A binder at this site has to satisfy a surface that mixes opposite charges with a few nonpolar side chains, spread over helix, strand and loop. Polar groups give up water when they are covered, so they need partners in return. The target is an archaeal thioredoxin domain-containing protein, and the binder is a nanobody, numbered sequentially along its chain. All structures and binding outcomes here are computed, not measured.

The target sequence is: MEEARDPDAFRRIVLESPEPAVVMFWATWCPFCRRFKSEFERLRDELRARFVSVFLDDESNPLWEDYAVDVVPTIALFRDGEIIERENGVLGYGIDRAMARAFADRAVRRLSGGIGSQPR

The starting nanobody, our first parent, is: QLQLVESGGGLVQAGGSLRLSCTASGRTGSMGWFRQGPGKEREFVARITWGTGTTYYADSVKGRFTISRDNAKNTLYLQMNSLKSEDTAVYYCAASTPATSFDDVESLSWGKGTRVTVSS

Here is the predicted structure of the unmutated complex.
């Protein structure tokens, strides 16, 4: 599991990645994030992508606002420096297995399709 | 909220060139160009990703048009060469935010368009 602890690391590891990256935006102080960690690791068996933990422990980290992360954990699929799927956590609830499954199903479809020349 | 302003449209002879510009009023993700010809539906022309600067073109313009962006000026460009009568359309600038996918057309911000007319 790769880690990005600041915006420069996020740029190098996620935005400049030659491969798709599945990102977990999280904070170590968040109990719903800690509970979700094992389920995030299970997604690696289902997806051909880099898996990256992005630490948002510092409230001044600009990634909170840049990616509109209102609730942690939040997961997203990046390709060519662009979000192409995401699943936001629910305040007071987090991300459960069904939500993670739904995200994985969407991600598989996006990764099996080429980069489109047309928006949907 | 996000405002996009196109310029550079006009009347040009077949075989000629034009350069379109689009200036954004705020933070963008990926940006691109669409066009709508007389009596036709709006169609994708080109886009460029924020992270890697990866470019995508519709087959009908590939090799003739070049998309680029100047991040310091928050400005998107479309260099249109070897223009054909079929390129006559209103050209629209479109943008996502960093938090959204450019493929989600409903989430895009749109300019008002700039008209390009290619005469024989």
């Amino acid at each position: 599991m790769e880690e990005a602890r600041d915006p420069d690391a996020f740029r190098r590891i996620v935005l400049e990645s030659p491969e798709p990256a599945v990102v977990m935006f999280w904070a170590t102080w968040c109990p719903f994030c800690r509970r979700f960690k094992s389920e995030f690791e299970r997604l690696r068996d289902e997806l051909r992508a880099r898996f990256v933990s992005v630490f948002l422990d510092d409230e001044s980290n600009p990634l909170w606002e840049d990616y509109a992360v209102d609730v942690v954990p939040t997961i997203a699929l990046f390709r060519d420096g662009e979000i192409i799927e995401r699943e936001n956590g629910v305040l007071g609830y987090g991300i459960d297995r069904a939500m993670a499954r739904a995200f994985a199903d969407r991600a598989v479809r996006r990764l099996s399709g080429g980069i489109g020349s047309q928006p949907r | 909220q996000l405002q996009l302003v196109e310029s550079g449209g006009g009347l040009v002879q077949a075989g000629g060139s034009l350069r379109l510009s689009c200036t954004a009023s705020g933070r963008t993700g990926s940006m691109g160009w669409f066009r709508q010809g007389p009596g036709k539906e709006r169609e994708f022309v080109a886009r460029i990703t924020w992270g890697t600067g990866t470019t995508y073109y519709a087959d009908s313009v590939k090799g003739r048009f070049t998309i680029s962006r100047d991040n310091a000026k928050n400005t998107l460009y479309l260099q249109m060469n070897s223009l054909k009568s079929e390129d006559t359309a209103v050209y629209y600038c479109a943008a996502s935010t960093p938090a959204t996918s450019f493929d989600d057309v409903e989430s895009l911000s749109w300019g008002k368009g700039t008209r390009v007319t290619v005469s024989s």

In round 1, the R47K and F102V double mutant shows greatly diminished predicted binding. In the parent, Arg47 forms a salt bridge with target Glu82, and Phe102 rests against target Pro119. The mutant cannot be placed reliably, so there are no new contacts to interpret, and the parent stays.

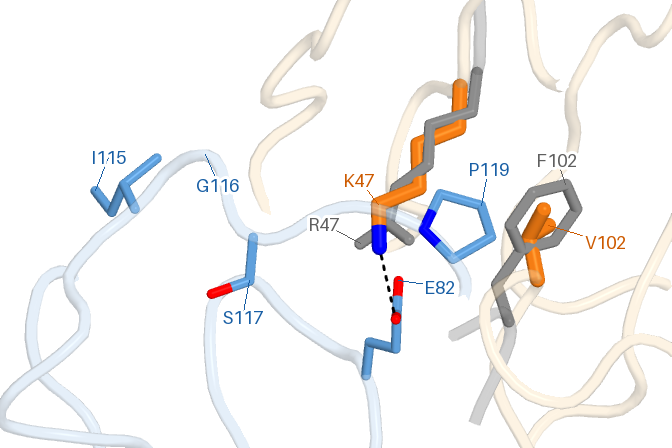
R47K and F102V near target Glu82 and Pro119, with old side chains gray, new ones orange and target residues blue. Dashes in these pictures mark polar contacts in a single prediction; only those that persist from model to model count as bonds in the text.

In round 2, F102V alone is predicted to weaken binding severely and is dropped. Again no dependable pose emerges. Aromatic rings stack well on proline, and valine is probably too short to replace the ring against target Pro119.

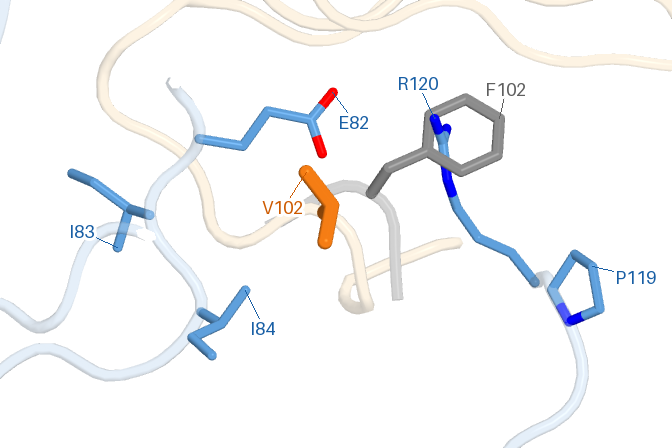
F102V with target Ile84, Pro119 and Arg120.

Think of round 3, G51H with T52Q, as an upgrade to predicted binding. His51 leans on target Leu15, which glycine only grazed. Gln52 keeps threonine's contact with target Asp80 and adds hydrogen bonds to the target backbone at Leu15 and Ser17. Nearby, binder Ser30 and Trp50 gain backbone hydrogen bonds to target Glu82, while binder Thr49 loses its bond to the target's Asp80 backbone. The two effects cannot be separated here, and both mutations enter the parent.

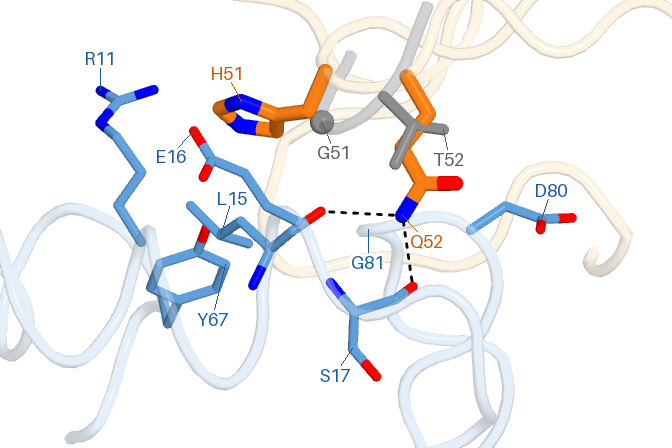
G51H and T52Q with target Leu15, Ser17 and Asp80.

Introducing I48H and T49N in round 4 decreases the modelled affinity, and neither is kept. Position 48 has no stable target contact before or after. Asn49 adds hydrogen bonds to target Asp80 and Glu82, but binder Ser30 and Trp50 lose their backbone bonds to that glutamate. That may be a poor trade, or histidine may disturb the nanobody's own packing.

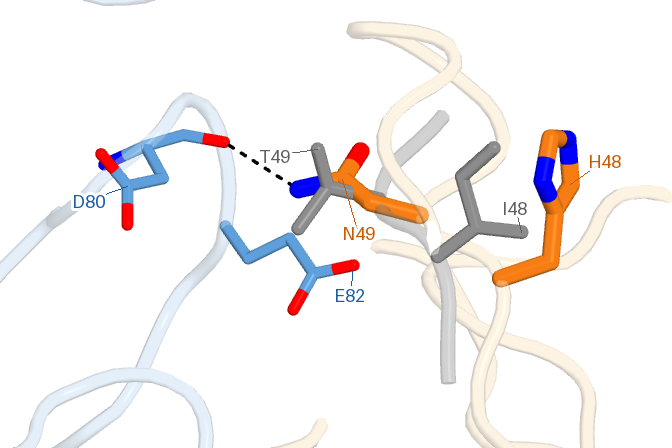
I48H and T49N with target Asp80 and Glu82.

In round 5, S30G with W50A appears to improve binding in the model. Gly30 gives up serine's side-chain hydrogen bond to target Glu82, but both positions keep their backbone bonds to it, and Ala50 now packs against it. Binder His51 gains a main-chain hydrogen bond with target Asp80, while binder Gln52 loses its bond to target Leu15. Less bulk may let the loop settle more snugly. This becomes the parent.

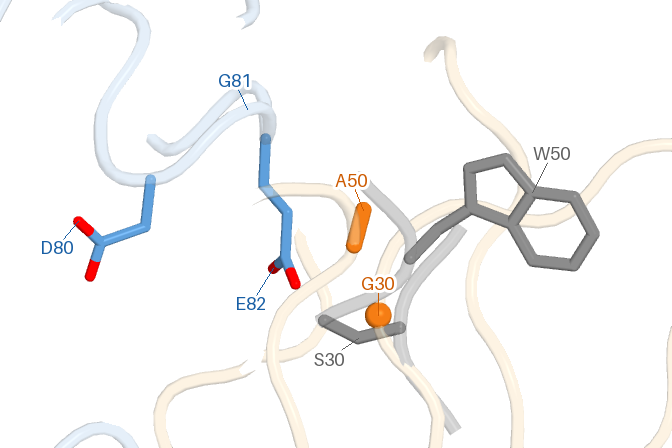
S30G and W50A with target Asp80, Gly81 and Glu82.

The R47V mutant of round 6 has sharply diminished predicted binding and is discarded. Arginine pairs with target Glu82 and hydrogen-bonds to target Ser117, and valine can do neither. The nanobody adopts a different pose, with Val47 against target Leu91, which suggests that the arginine helps fix its orientation.

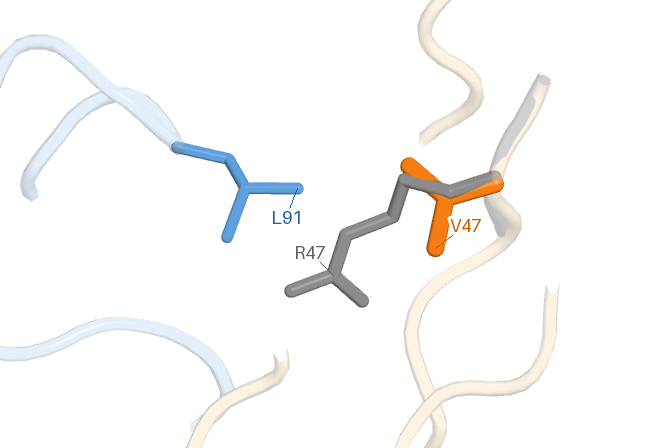
R47V with target Leu91, the old binder laid onto the new pose.

In round 7, I48N with A50H is predicted to weaken binding, so the parent stands. Position 48 still only brushes target Glu82. His50 keeps the backbone bond to that glutamate but loses alanine's packing. Despite some gains elsewhere, the main-chain bonds from binder His51 to target Asp80 and from binder Asp103 to target Arg120 disappear. Crowding at 50 is plausible, but so is a cost for making 48 polar.

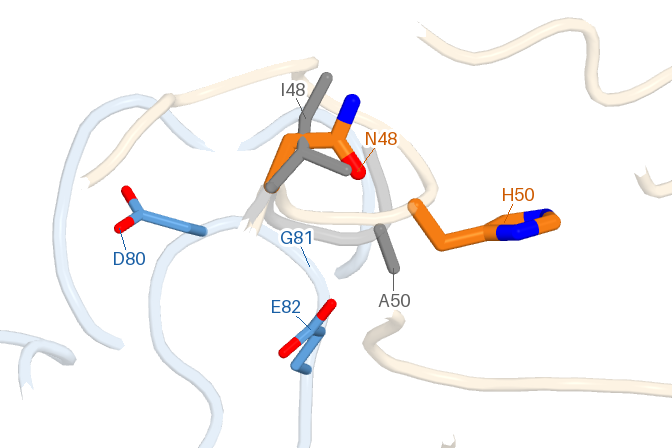
I48N and A50H with target Asp80, Gly81 and Glu82.

Think of D103E, in round 8, as roughly neutral for predicted binding. Either acid forms a salt bridge with target Arg110 and a main-chain bond with target Arg120. The longer glutamate also reaches target Arg79, Ile84 and Gly116, but the bond to target Ser117 goes, as does the one from binder His51 to target Asp80. Gains and losses seem to cancel, and Asp103 stays.

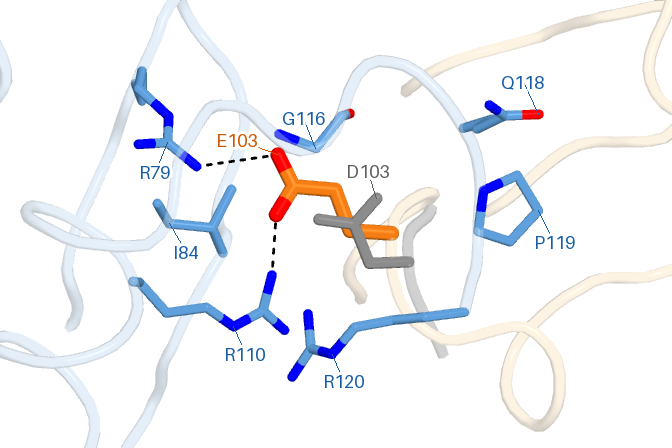
D103E with target Arg79, Ile84, Arg110 and Arg120.

Introducing P98Y and D103Y in round 9 greatly decreases the computed affinity, and both are dropped. Tyr98 lies against target Tyr67, as proline did. Tyr103 touches target Ile84, Arg110 and Pro119, but forfeits the salt bridge and both hydrogen bonds that aspartate made. Covering an arginine without balancing its charge could be costly, though the loss of the binder's proline may matter too.

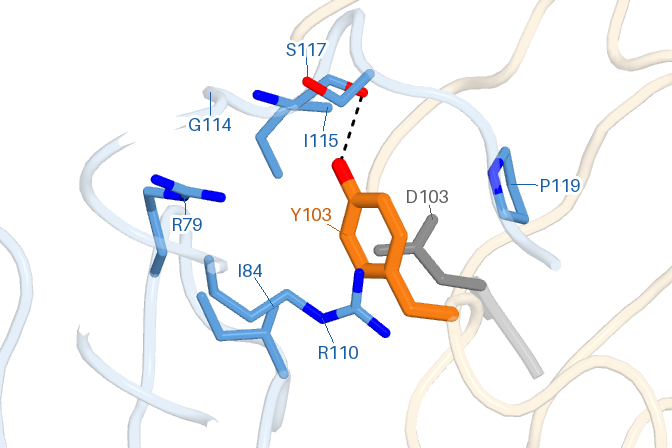
D103Y with target Ile84, Arg110 and Pro119.

In round 10, the H51Y and T54S mutant has its predicted binding largely preserved. Tyr51 still meets target Leu15 but loses histidine's contact with target Glu16 and the main-chain bond to target Asp80. Position 54 hardly engages the target either way. The contacts do not explain why these losses cost so little. The parent is unchanged.

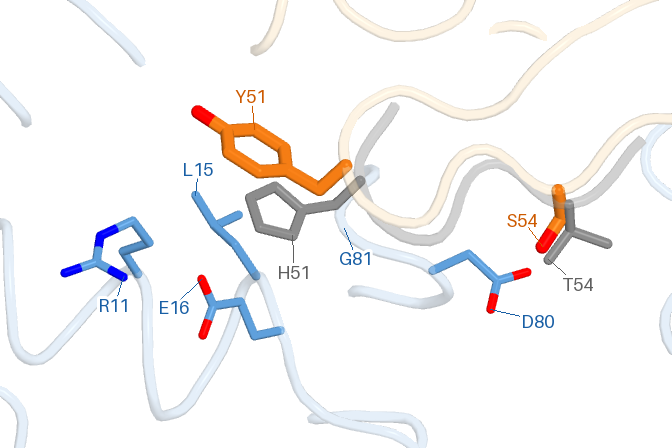
H51Y and T54S with target Leu15, Glu16 and Asp80.

In round 11, R47N is predicted to weaken binding drastically and is rejected. Asn47 only skims target Ser117 and has no salt bridge to target Glu82, and binder Ala50, His51 and Tyr56 each lose a contact. With both a polar and a nonpolar replacement faring badly, arginine's charge and reach look like the important properties.

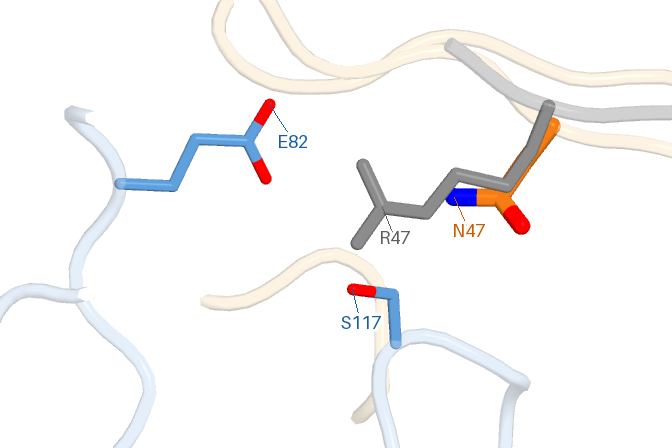
R47N with target Glu82 and Ser117.

Think of round 12, R27K with V105I, as an upgrade to modelled binding. Lys27 reproduces arginine's packing and salt bridge with target Asp66. Ile105 keeps valine's contact with target Pro119 and adds both packing and a main-chain hydrogen bond with target Arg120. The visible gain is at 105, although neither mutation is tested alone. Both pass into the parent.

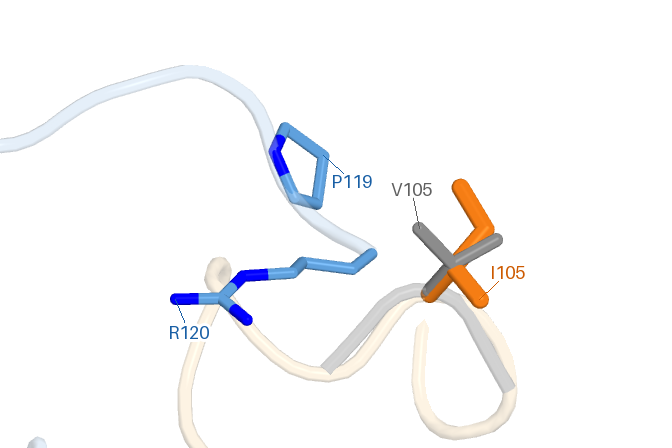
V105I with target Pro119 and Arg120.

Introducing H51G in round 13 increases the predicted affinity. The restored glycine gives up packing on target Leu15 and Glu16 but keeps the main-chain bond to target Asp80, and binder Gln52 gains a hydrogen bond to the target's Glu16 backbone. Glycine may give its neighbour room, and the gain in round 3 may have owed more to the glutamine. Gly51 is carried forward.

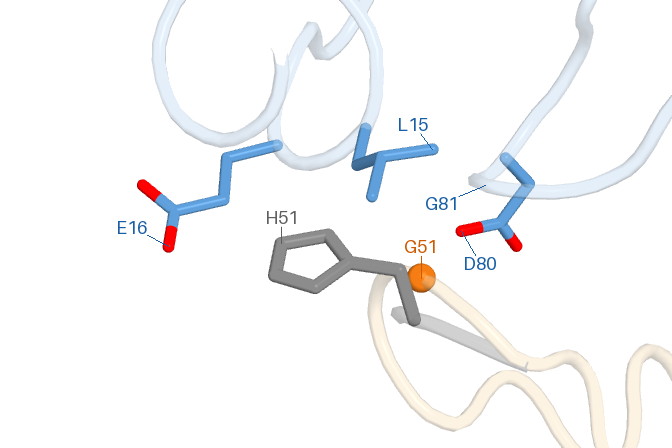
H51G with target Leu15, Glu16 and Asp80.

In round 14, Q52G with I105P appears to impair modelled binding severely, and the parent is retained. Gly52 loses glutamine's hydrogen bonds to target Glu16 and Asp80. Pro105 still touches target Pro119 but loses the packing and main-chain bond with target Arg120, perhaps because proline has no amide hydrogen to donate. Either mutation could account for the decline.

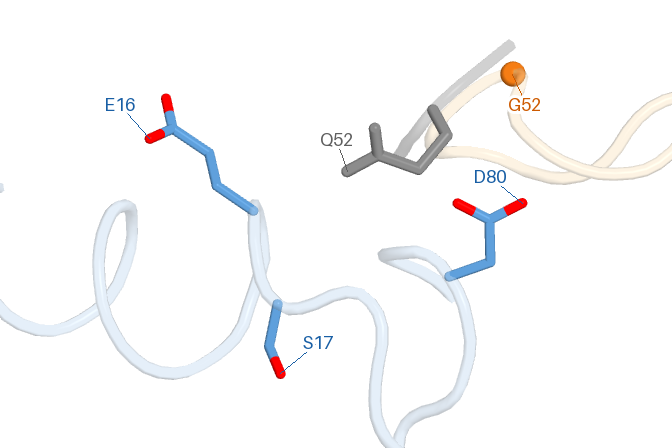
Q52G with target Glu16, Ser17 and Asp80.

The A50V and Q52N mutant of round 15 shows diminished predicted binding and is set aside. Val50 keeps alanine's contacts and adds one with target Gly81. Asn52, a methylene shorter than glutamine, retains its backbone bond to target Asp80 but no longer packs there or reaches target Glu16. Lost reach is the likelier cause, though valine's bulk is not excluded.

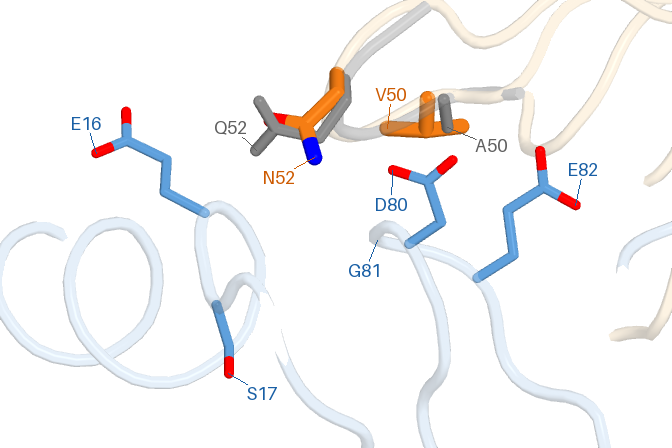
A50V and Q52N with target Glu16, Asp80, Gly81 and Glu82.

In round 16, G51L with P98Y is predicted to weaken binding greatly, and neither is kept. Leu51 trades the main-chain bond with target Asp80 for packing on target Leu15, and binder Thr49 and Gln52 each lose a hydrogen bond. Tyr98 extends from target Tyr67 onto target Asp66, where binder Lys27 loses its packing. Both designs containing P98Y fare very poorly, but each carries a second mutation.

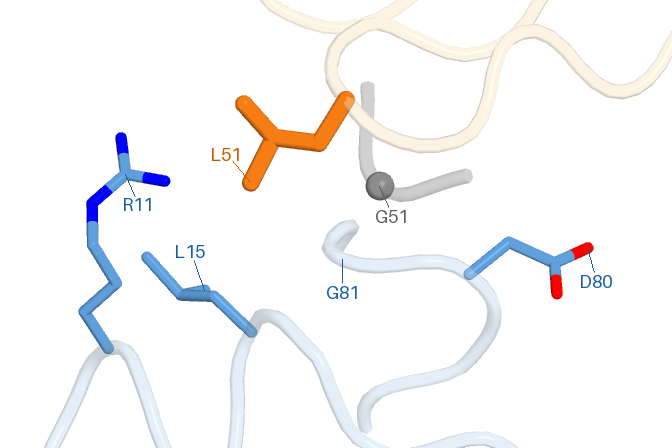
G51L with target Leu15, Asp80 and Gly81.

The best design is the parent from round 13, which differs from the start by R27K, S30G, W50A, T52Q and V105I. It is predicted to bind far better than the start, and its interface is modelled with confidence.

Its sequence is: QLQLVESGGGLVQAGGSLRLSCTASGKTGGMGWFRQGPGKEREFVARITAGQGTTYYADSVKGRFTISRDNAKNTLYLQMNSLKSEDTAVYYCAASTPATSFDDIESLSWGKGTRVTVSS

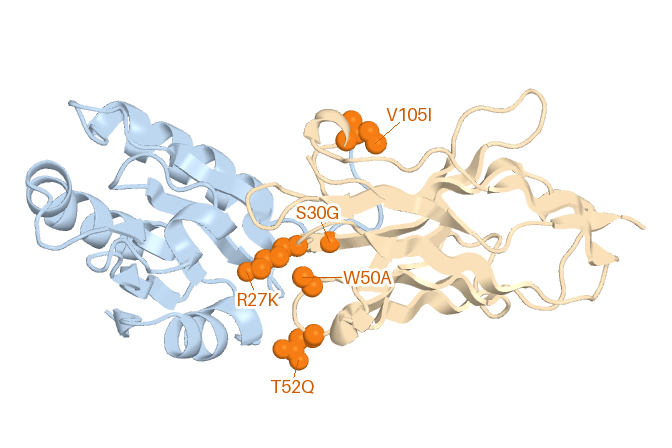
The whole final complex, target pale blue and binder pale orange, with side chains that differ from the start as orange spheres.

Against this target, the predictions most clearly favor a long, positive side chain at binder position 47, arginine, to pair with target Glu82, and phenylalanine's ring at 102 against target Pro119. Either acid serves at binder 103, opposite target Arg110, and lysine or arginine at 27 bridges to target Asp66. In the binder loop that meets target Asp80 and Glu82, they favor small residues that bond through the backbone, Ala50 and Gly51, with Gly30 nearby and a glutamine at 52 long enough to reach the target's main chain. Isoleucine at binder 105 suits target Pro119 and Arg120.

The predictions argue most directly against short, uncharged residues at binder 47 and valine at 102. On the weaker evidence of paired mutations, they also discourage polar residues at 48, shortening 52, tyrosine at 98 or 103, and proline at 105. Extra side-chain packing is generally not favored when it costs a salt bridge or a backbone hydrogen bond.